# Tuning a helical minibinder against a Hyphomicrobium GIY-YIG protein

Target, a GIY-YIG domain-containing protein from Hyphomicrobium: MLSVPELFRRASIEMRGPVPWGSPVNDTSSGVYVIALAETAANFTQNLSEDQLKRWNADQEIIYIGRATRLRKRIAQFYRHEYGRSSPHRGGQDIKLLTGLTQLYWGDATDFANAEKTMIDAFRNEVGALPFGNRMRSAQKRALSN

Starting binder, 81 residues: NAAEAKFEQMLEDYVEDVELFIEEAEFELEDVRSLGEENGKPEDELEEILEEATEEYEPEIEAFKAEKIGDIIAYYNKHLA

The two are predicted to dock like this:
Amino acid sequence: MLSVPELFRRASIEMRGPVPWGSPVNDTSSGVYVIALAETAANFTQNLSEDQLKRWNADQEIIYIGRATRLRKRIAQFYRHEYGRSSPHRGGQDIKLLTGLTQLYWGDATDFANAEKTMIDAFRNEVGALPFGNRMRSAQKRALSN
Amino acid sequence: NAAEAKFEQMLEDYVEDVELFIEEAEFELEDVRSLGEENGKPEDELEEILEEATEEYEPEIEAFKAEKIGDIIAYYNKHLA
Repeated sequence: MLSVPELFRRASIEMRGPVPWGSPVNDTSSGVYVIALAETAANFTQNLSEDQLKRWNADQEIIYIGRATRLRKRIAQFYRHEYGRSSPHRGGQDIKLLTGLTQLYWGDATDFANAEKTMIDAFRNEVGALPFGNRMRSAQKRALSN
Repeated sequence: NAAEAKFEQMLEDYVEDVELFIEEAEFELEDVRSLGEENGKPEDELEEILEEATEEYEPEIEAFKAEKIGDIIAYYNKHLA
């Protein structure tokens, strides 16, 4: 299992949090945020479809890695979105189906795109897959392929 | 009153959410460009990939706007009209 503190350490970003899901984040800077499971015994996946279960990483607490130009506002936007509606957090909305406690961490980063990439790469290298809530767009897949 | 206050909050949230969505789409296009450059994509292929990315985002933003405007109008008609 890759821990959240280790993820932030590998990206050289000072970790803030955790706070419970839904808690306001009082940080107006750019940076990264990470959503993780906040408990070990819950059945988080009982509402997931078969296709969504294929993306679930067993024994991993980290379920989403994101970036923001404005952490406070972007995280609040994520909190306001209702599952099944059009979403600015396209890949992350499946997290709202989980049944159990989740929590949020964040950290400041001027080069937030590179910080997010570093964290996602660290997770992929350790786990062999993206976090549950992270999905690649078609254009990103094309840009990566040779 | 409470209904008016909620309507005003919905409008404020709408404006902010649309601005944030557009901003993130612009940054994601920059990411696609950078990623393609890192992976050695020829200029003409990179331009095609960026057009594809734009075509993915534009309908998403318009659908989001339409849904939220619909919610706001429905709230107004039920509680304030």

The site was rich in arginine. It ran from the target's R67–R80 stretch, across the R85–R90 loop, to the C-terminal segment R137–N146. The binder met it with two acidic helices and the loop joining them. All structures and outcomes here are a model's predictions, plausible but never checked by measurement.

## Helix 1 along K73, Q77 and R80

The first design combined E16→D in helix 1 with A53→Q in helix 2, and predicted affinity rose. The shorter D16 kept its salt bridge to target K73 but no longer reached R80. Where alanine had only grazed target A139, Q53 lay against both A139 and R137, and binder N39 gained hydrogen bonds to the backbone of target A143 and L144. The added packing may explain the gain, though neither change was tested alone. Both were carried forward in the best design so far.

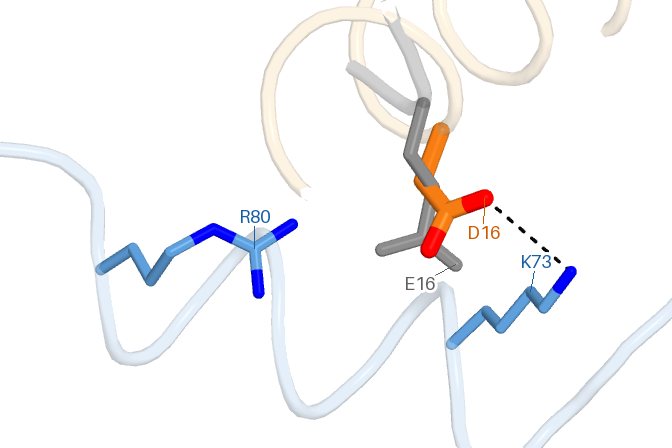
E16→D beside target K73 and R80, with the old side chain gray, the new one orange and target residues blue. These views use one predicted model apiece and draw its polar contacts as dashes; the text goes by what most predictions agree on, which may be fewer bonds.

With E24→Y and Y57→G, predicted binding was far weaker, and the model could not place the binder reliably. E24 had formed salt bridges with target R67 and R74, while Y57 had rested on R137. Tyrosine removes the charge and adds bulk; glycine removes a side chain and tends to destabilize helices. Either could have been responsible.

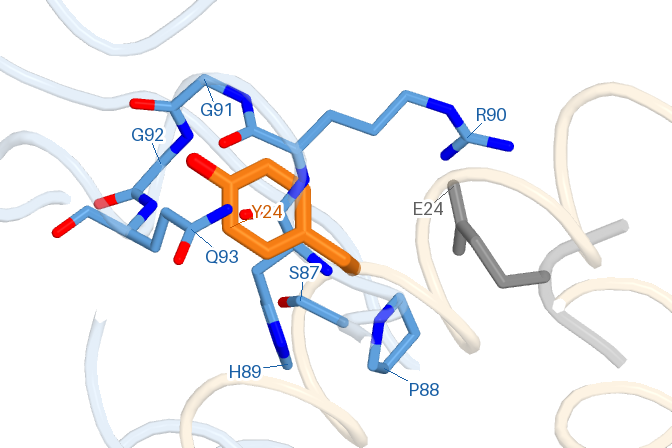
E24→Y laid onto the earlier design's pose, near target S87 through Q93.

D17→N with F21→M sent predicted affinity sharply down and left no trustworthy pose. D17 had paired with target R80 and made a backbone hydrogen bond with Q77, and F21 had covered S87 and P88. Asparagine cannot form a salt bridge, and methionine lacks a flat ring to set against proline, so both changes were suspects.

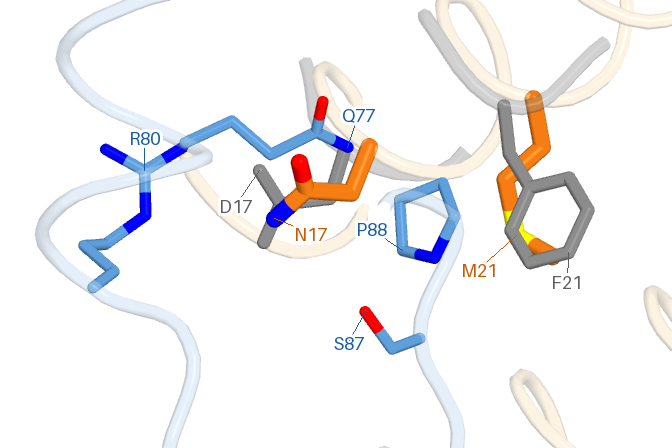
D17→N and F21→M laid onto the earlier design's pose, with target Q77, R80, S87 and P88.

Next came L20→Y and E23→A, for which predicted binding was much weaker. L20 had nestled among target K73, R74 and Q77. The tyrosine left K73 for R70, hydrogen bonding to its backbone. A23 gave up the glutamate's hydrogen bond to target T69 and salt bridge to R70, and binder F21 came away from S87 and P88. A bulkier side chain beside a lost polar anchor may have shifted the helix.

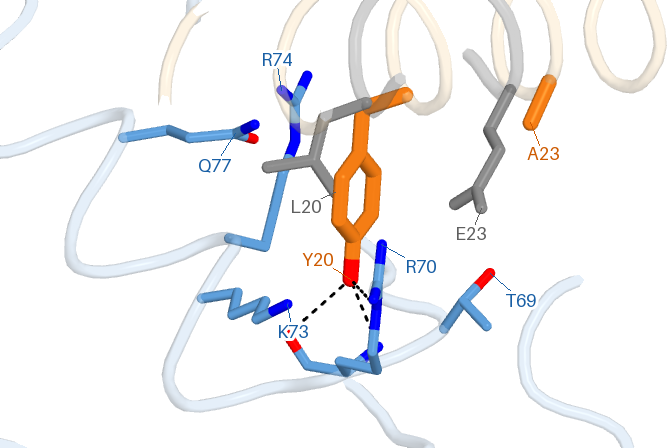
L20→Y and E23→A with target T69, R70, K73, R74 and Q77.

## The R85 loop and the C-terminal segment

Predicted affinity fell steeply with E38→W and E67→D. At the end of helix 1, E38 had only brushed target K117, whereas W38 leaned on L144. In helix 2, D67 still paired with target R85 but lost the glutamate's packing and hydrogen bonds at S86, presumably for lack of reach. Binder D13 also let go of target R80. The new hydrophobic contact apparently did not offset these losses.

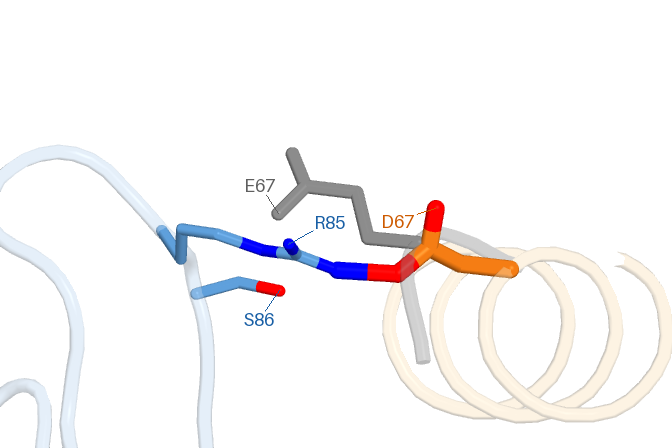
E67→D beside target R85 and S86.

The design carrying D17→S and N39→D had far weaker predicted binding, with no dependable placement on the target. Serine removed the charge that had faced target R80. N39 had touched target L144 and hydrogen bonded to the backbone there and at A143; aspartate has no amide to donate such bonds. With the pose uncertain, the blame could not be divided.

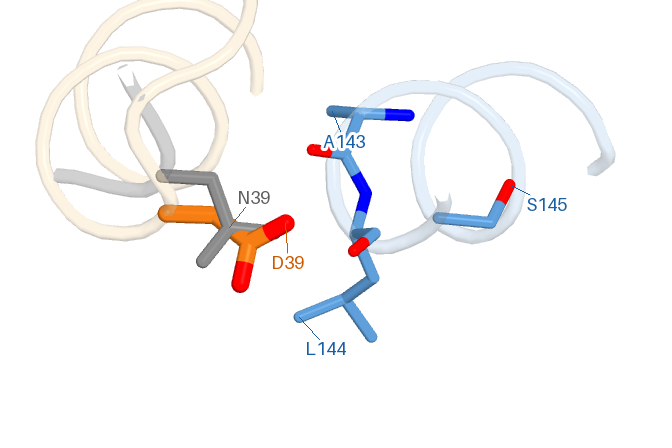
N39→D laid onto the earlier design's pose, near target A143, L144 and S145.

D31→E and V32→I left predicted affinity about the same. Like the aspartate, E31 paired with target R67 while sitting near the similarly charged E116. I32 kept valine's contact with target A139 but lost Q140. These conservative swaps seemed tolerated, but neither was kept.

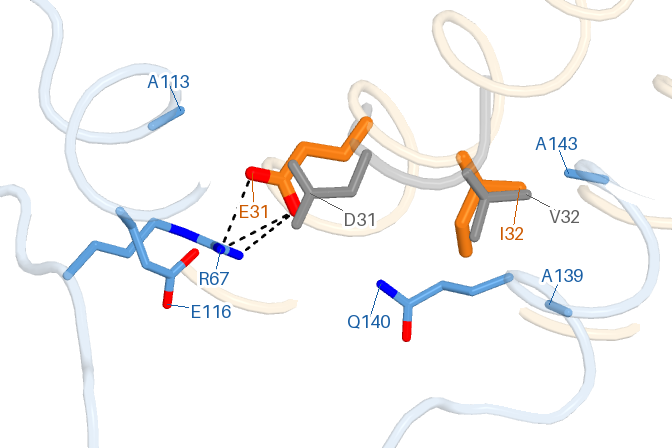
D31→E and V32→I with target R67, A113, E116, A139, Q140 and A143.

For G36→I with I49→V, predicted binding was weaker. I36 pressed against target A143, which glycine had hardly reached, and V49 met A139 and R142 as isoleucine had. However, binder N39 lost its hold on target A143 and L144. The new bulk at 36, about a helical turn away, may have crowded it out.

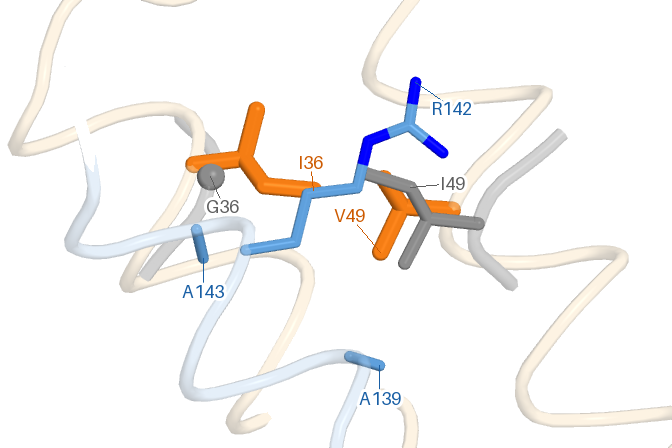
G36→I and I49→V against target A139, R142 and A143.

## Around T69 and R70

Pairing E23→L with A63→I lowered predicted affinity a great deal. Leucine could not reproduce the glutamate's bonds to target T69 and R70, and only skimmed T69. In helix 2, I63 stayed as marginal to target S86 as alanine had been. Binder F21 again lost S87 and P88, so the effects reached beyond the changed positions.

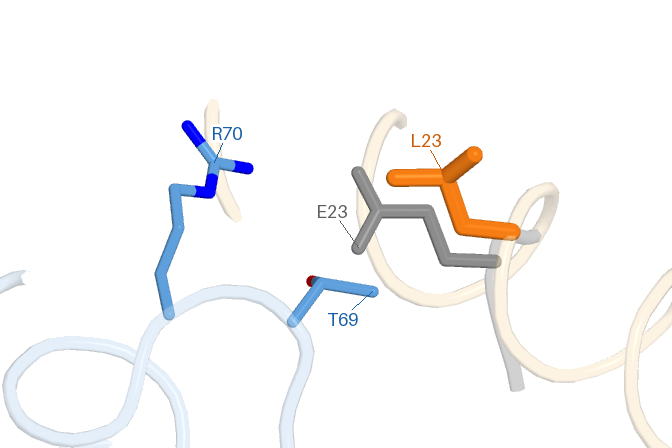
E23→L beside target T69 and R70.

E24→H together with F27→E made no real difference to predicted binding. H24 traded its predecessor's salt bridges for a hydrogen bond to target R74 and packing against R74 and P88. F27 had lain across target R67, T69 and F112; E27 instead paired with R67 and took over the T69 hydrogen bond from binder E23. The new acid may have compensated for the one removed. The best design so far stood.

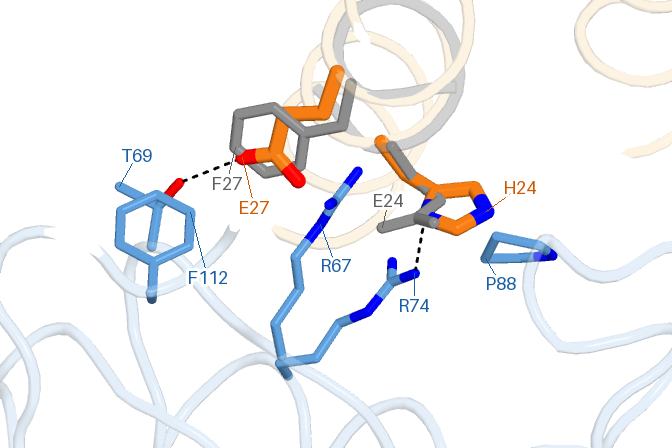
E24→H and F27→E with target R67, T69, R74, P88 and F112.

When E23→L was combined with Q53→T, predicted affinity fell. L23 again lost the polar bonds and made only glancing contact with target T69 and R70. The short T53 left target R137 and scarcely reached A139, undoing the glutamine's packing. Binder E56 gained a salt bridge to target R90 and Y57 a hydrogen bond to R137, but these were evidently not enough.

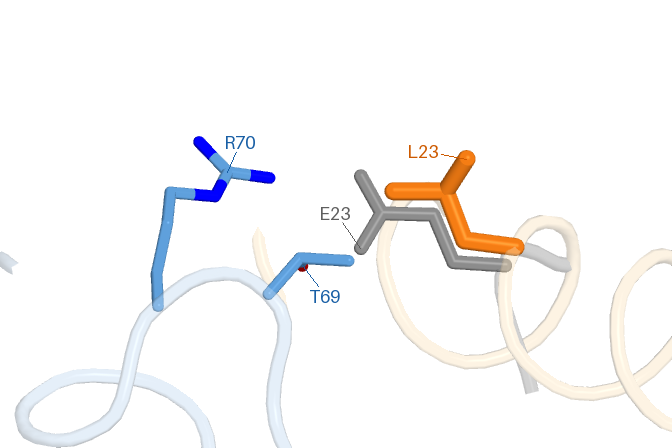
E23→L next to target T69 and R70.

Predicted binding was far weaker with E23→D and K41→Q. In the binder's loop, Q41 preserved the lysine's contact with target A143 and its hydrogen bonds to the backbone of R142 and S145. D23 retained the charge but lost its bonds to target T69 and R70, suggesting that length mattered here too. Binder Q53 and Y57 also slipped off target R137.

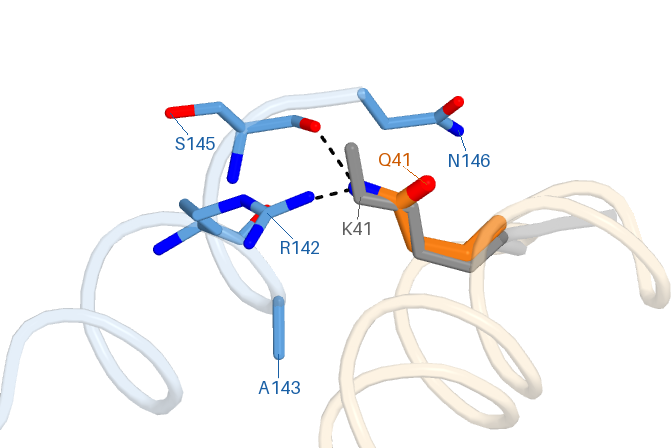
K41→Q with target R142, A143, S145 and N146.

## The connecting loop and the face around P88

F27→M and K41→M gave stronger predicted binding. M27 stayed on target T69 and F112 but dropped the phenylalanine's contact with R67. M41 abandoned the lysine's backbone hydrogen bonds and its contact with target A143, settling against N146. Removing a positive charge near an arginine-rich surface might have helped, but Q41 had done that too, in a design that fared poorly. The contacts offered no clear explanation. This became the best design so far, with both methionines retained.

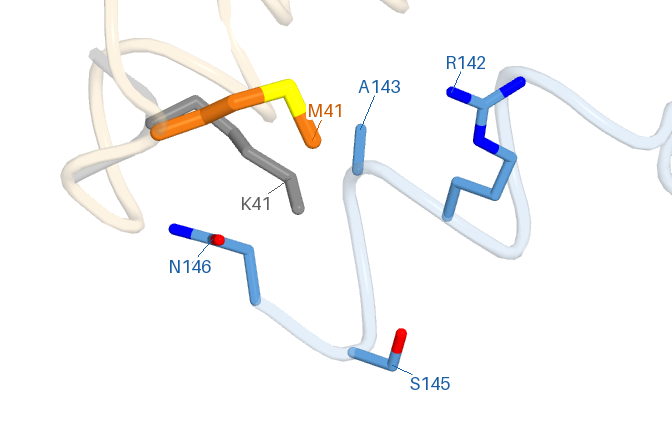
K41→M with target R142, A143, S145 and N146.

After D16→V and E45→Q, predicted affinity was essentially unchanged. V16 still lay against target K73, without the salt bridge, and Q45 remained as peripheral to R142 and N146 as the glutamate had been. Neither charge appeared essential, and neither change was adopted.

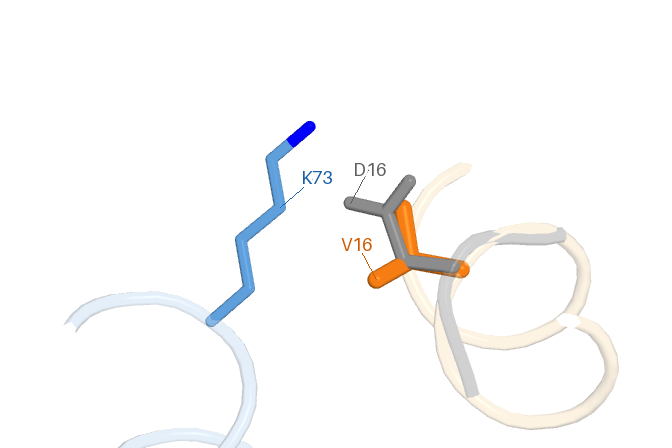
D16→V beside target K73.

Introducing F21→K and F64→L made predicted binding weaker. Both rings had rested on target P88, with F21 also on S87 and F64 on S86. K21 lost that packing and brought a positive charge near target R137, while L64 touched only S87. Uncovering the proline and adding repulsion probably both carried a cost.

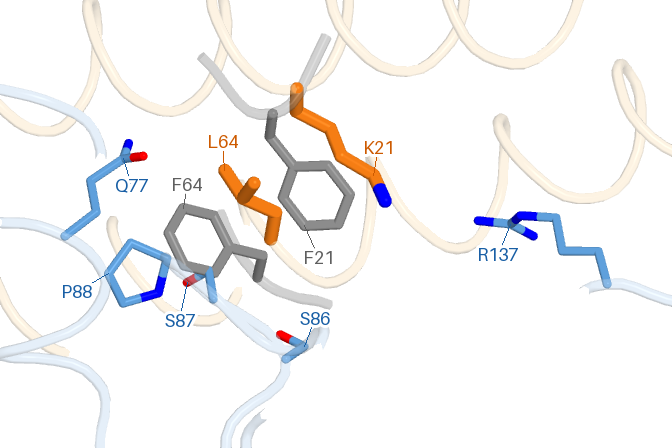
F21→K and F64→L with target Q77, S86, S87, P88 and R137.

With F21→Y and P42→F, predicted affinity rose. Y21 kept a ring on target S87 and P88. In the loop, proline had just grazed target N146, and F42 made no lasting contact. Nearby interactions rearranged: binder D17 gained packing on target P88 in place of Q77, and E60 gained contact with S86 and a backbone hydrogen bond with S87, while F64 left S86. The helices may have seated better, but which change caused this was unclear. Both joined the best design so far.

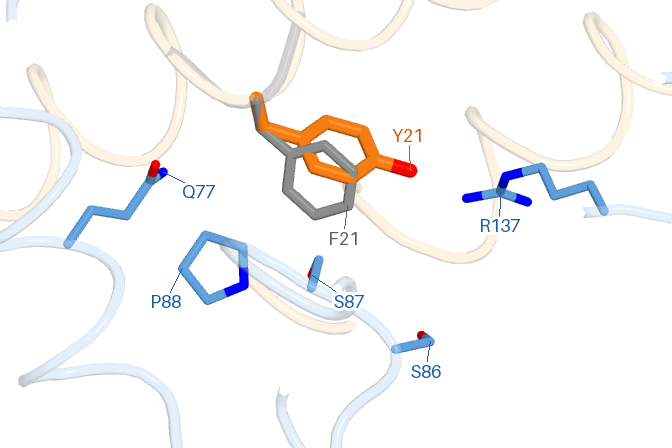
F21→Y with target Q77, S86, S87, P88 and R137.

D17→E with Y57→W cut predicted affinity severely, and the model found no convincing pose. D17 had engaged target Q77, R80 and P88, and Y57 had lain on R137. Each replacement kept the general chemistry but was larger, so one or both may have exceeded the available room.

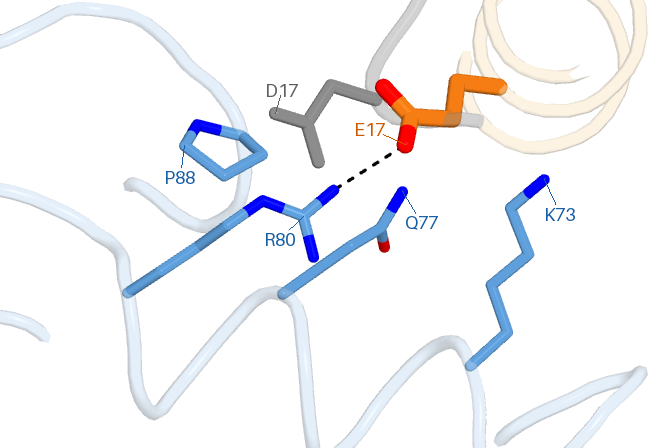
D17→E with target K73, Q77, R80 and P88.

## What this target wants from a binder

The best design overall carried E16→D, F21→Y, F27→M, K41→M, P42→F and A53→Q. Its predicted binding was far stronger than the starting binder's, and its interface was modelled with confidence.

Final binder: NAAEAKFEQMLEDYVDDVELYIEEAEMELEDVRSLGEENGMFEDELEEILEEQTEEYEPEIEAFKAEKIGDIIAYYNKHLA

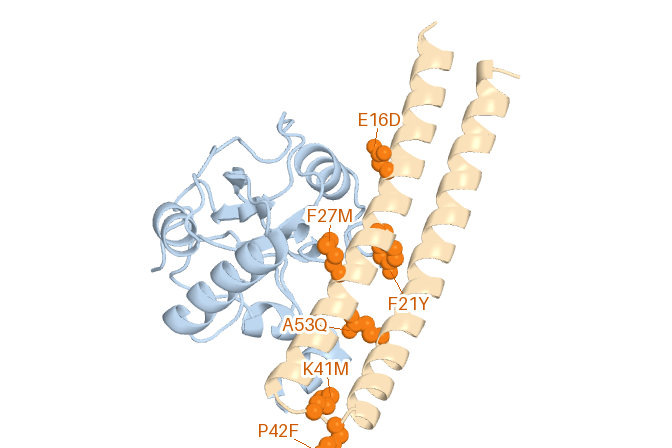
The whole final complex, with the target pale blue, the binder pale orange and side chains that differ from the start as orange spheres.

Because changes came in pairs, the preferences at single positions remain inferences. The predictions favored acids of the right length facing the target's arginines: binder D17 at R80, E23 at T69 and R70, and E67 at R85. Every design that replaced one of these lost predicted affinity, even when the charge was conserved. Binder E24, E28, D31, E52, E56 and E60 supplied further salt bridges, although histidine at 24 was tolerated alongside an acid at 27.

For packing, the predictions favored aromatic rings at binder 21 and 64 over target S87 and P88, leucine at 20 against K73 and Q77, and tyrosine at 57 on R137. Along the target's C-terminal segment, they favored a long polar side chain such as glutamine at binder 53 and an asparagine at 39 that could bond to the backbone. Methionines at 27 and 41 were favored as a pair, while 16, 31, 32 and 45 accepted the substitutions tried.

The changes to avoid, by these predictions, were a positive charge at binder 21 near target R137, bulk at 36 that might displace N39, large size changes at 57, and new hydrophobic contacts gained at the expense of established polar ones.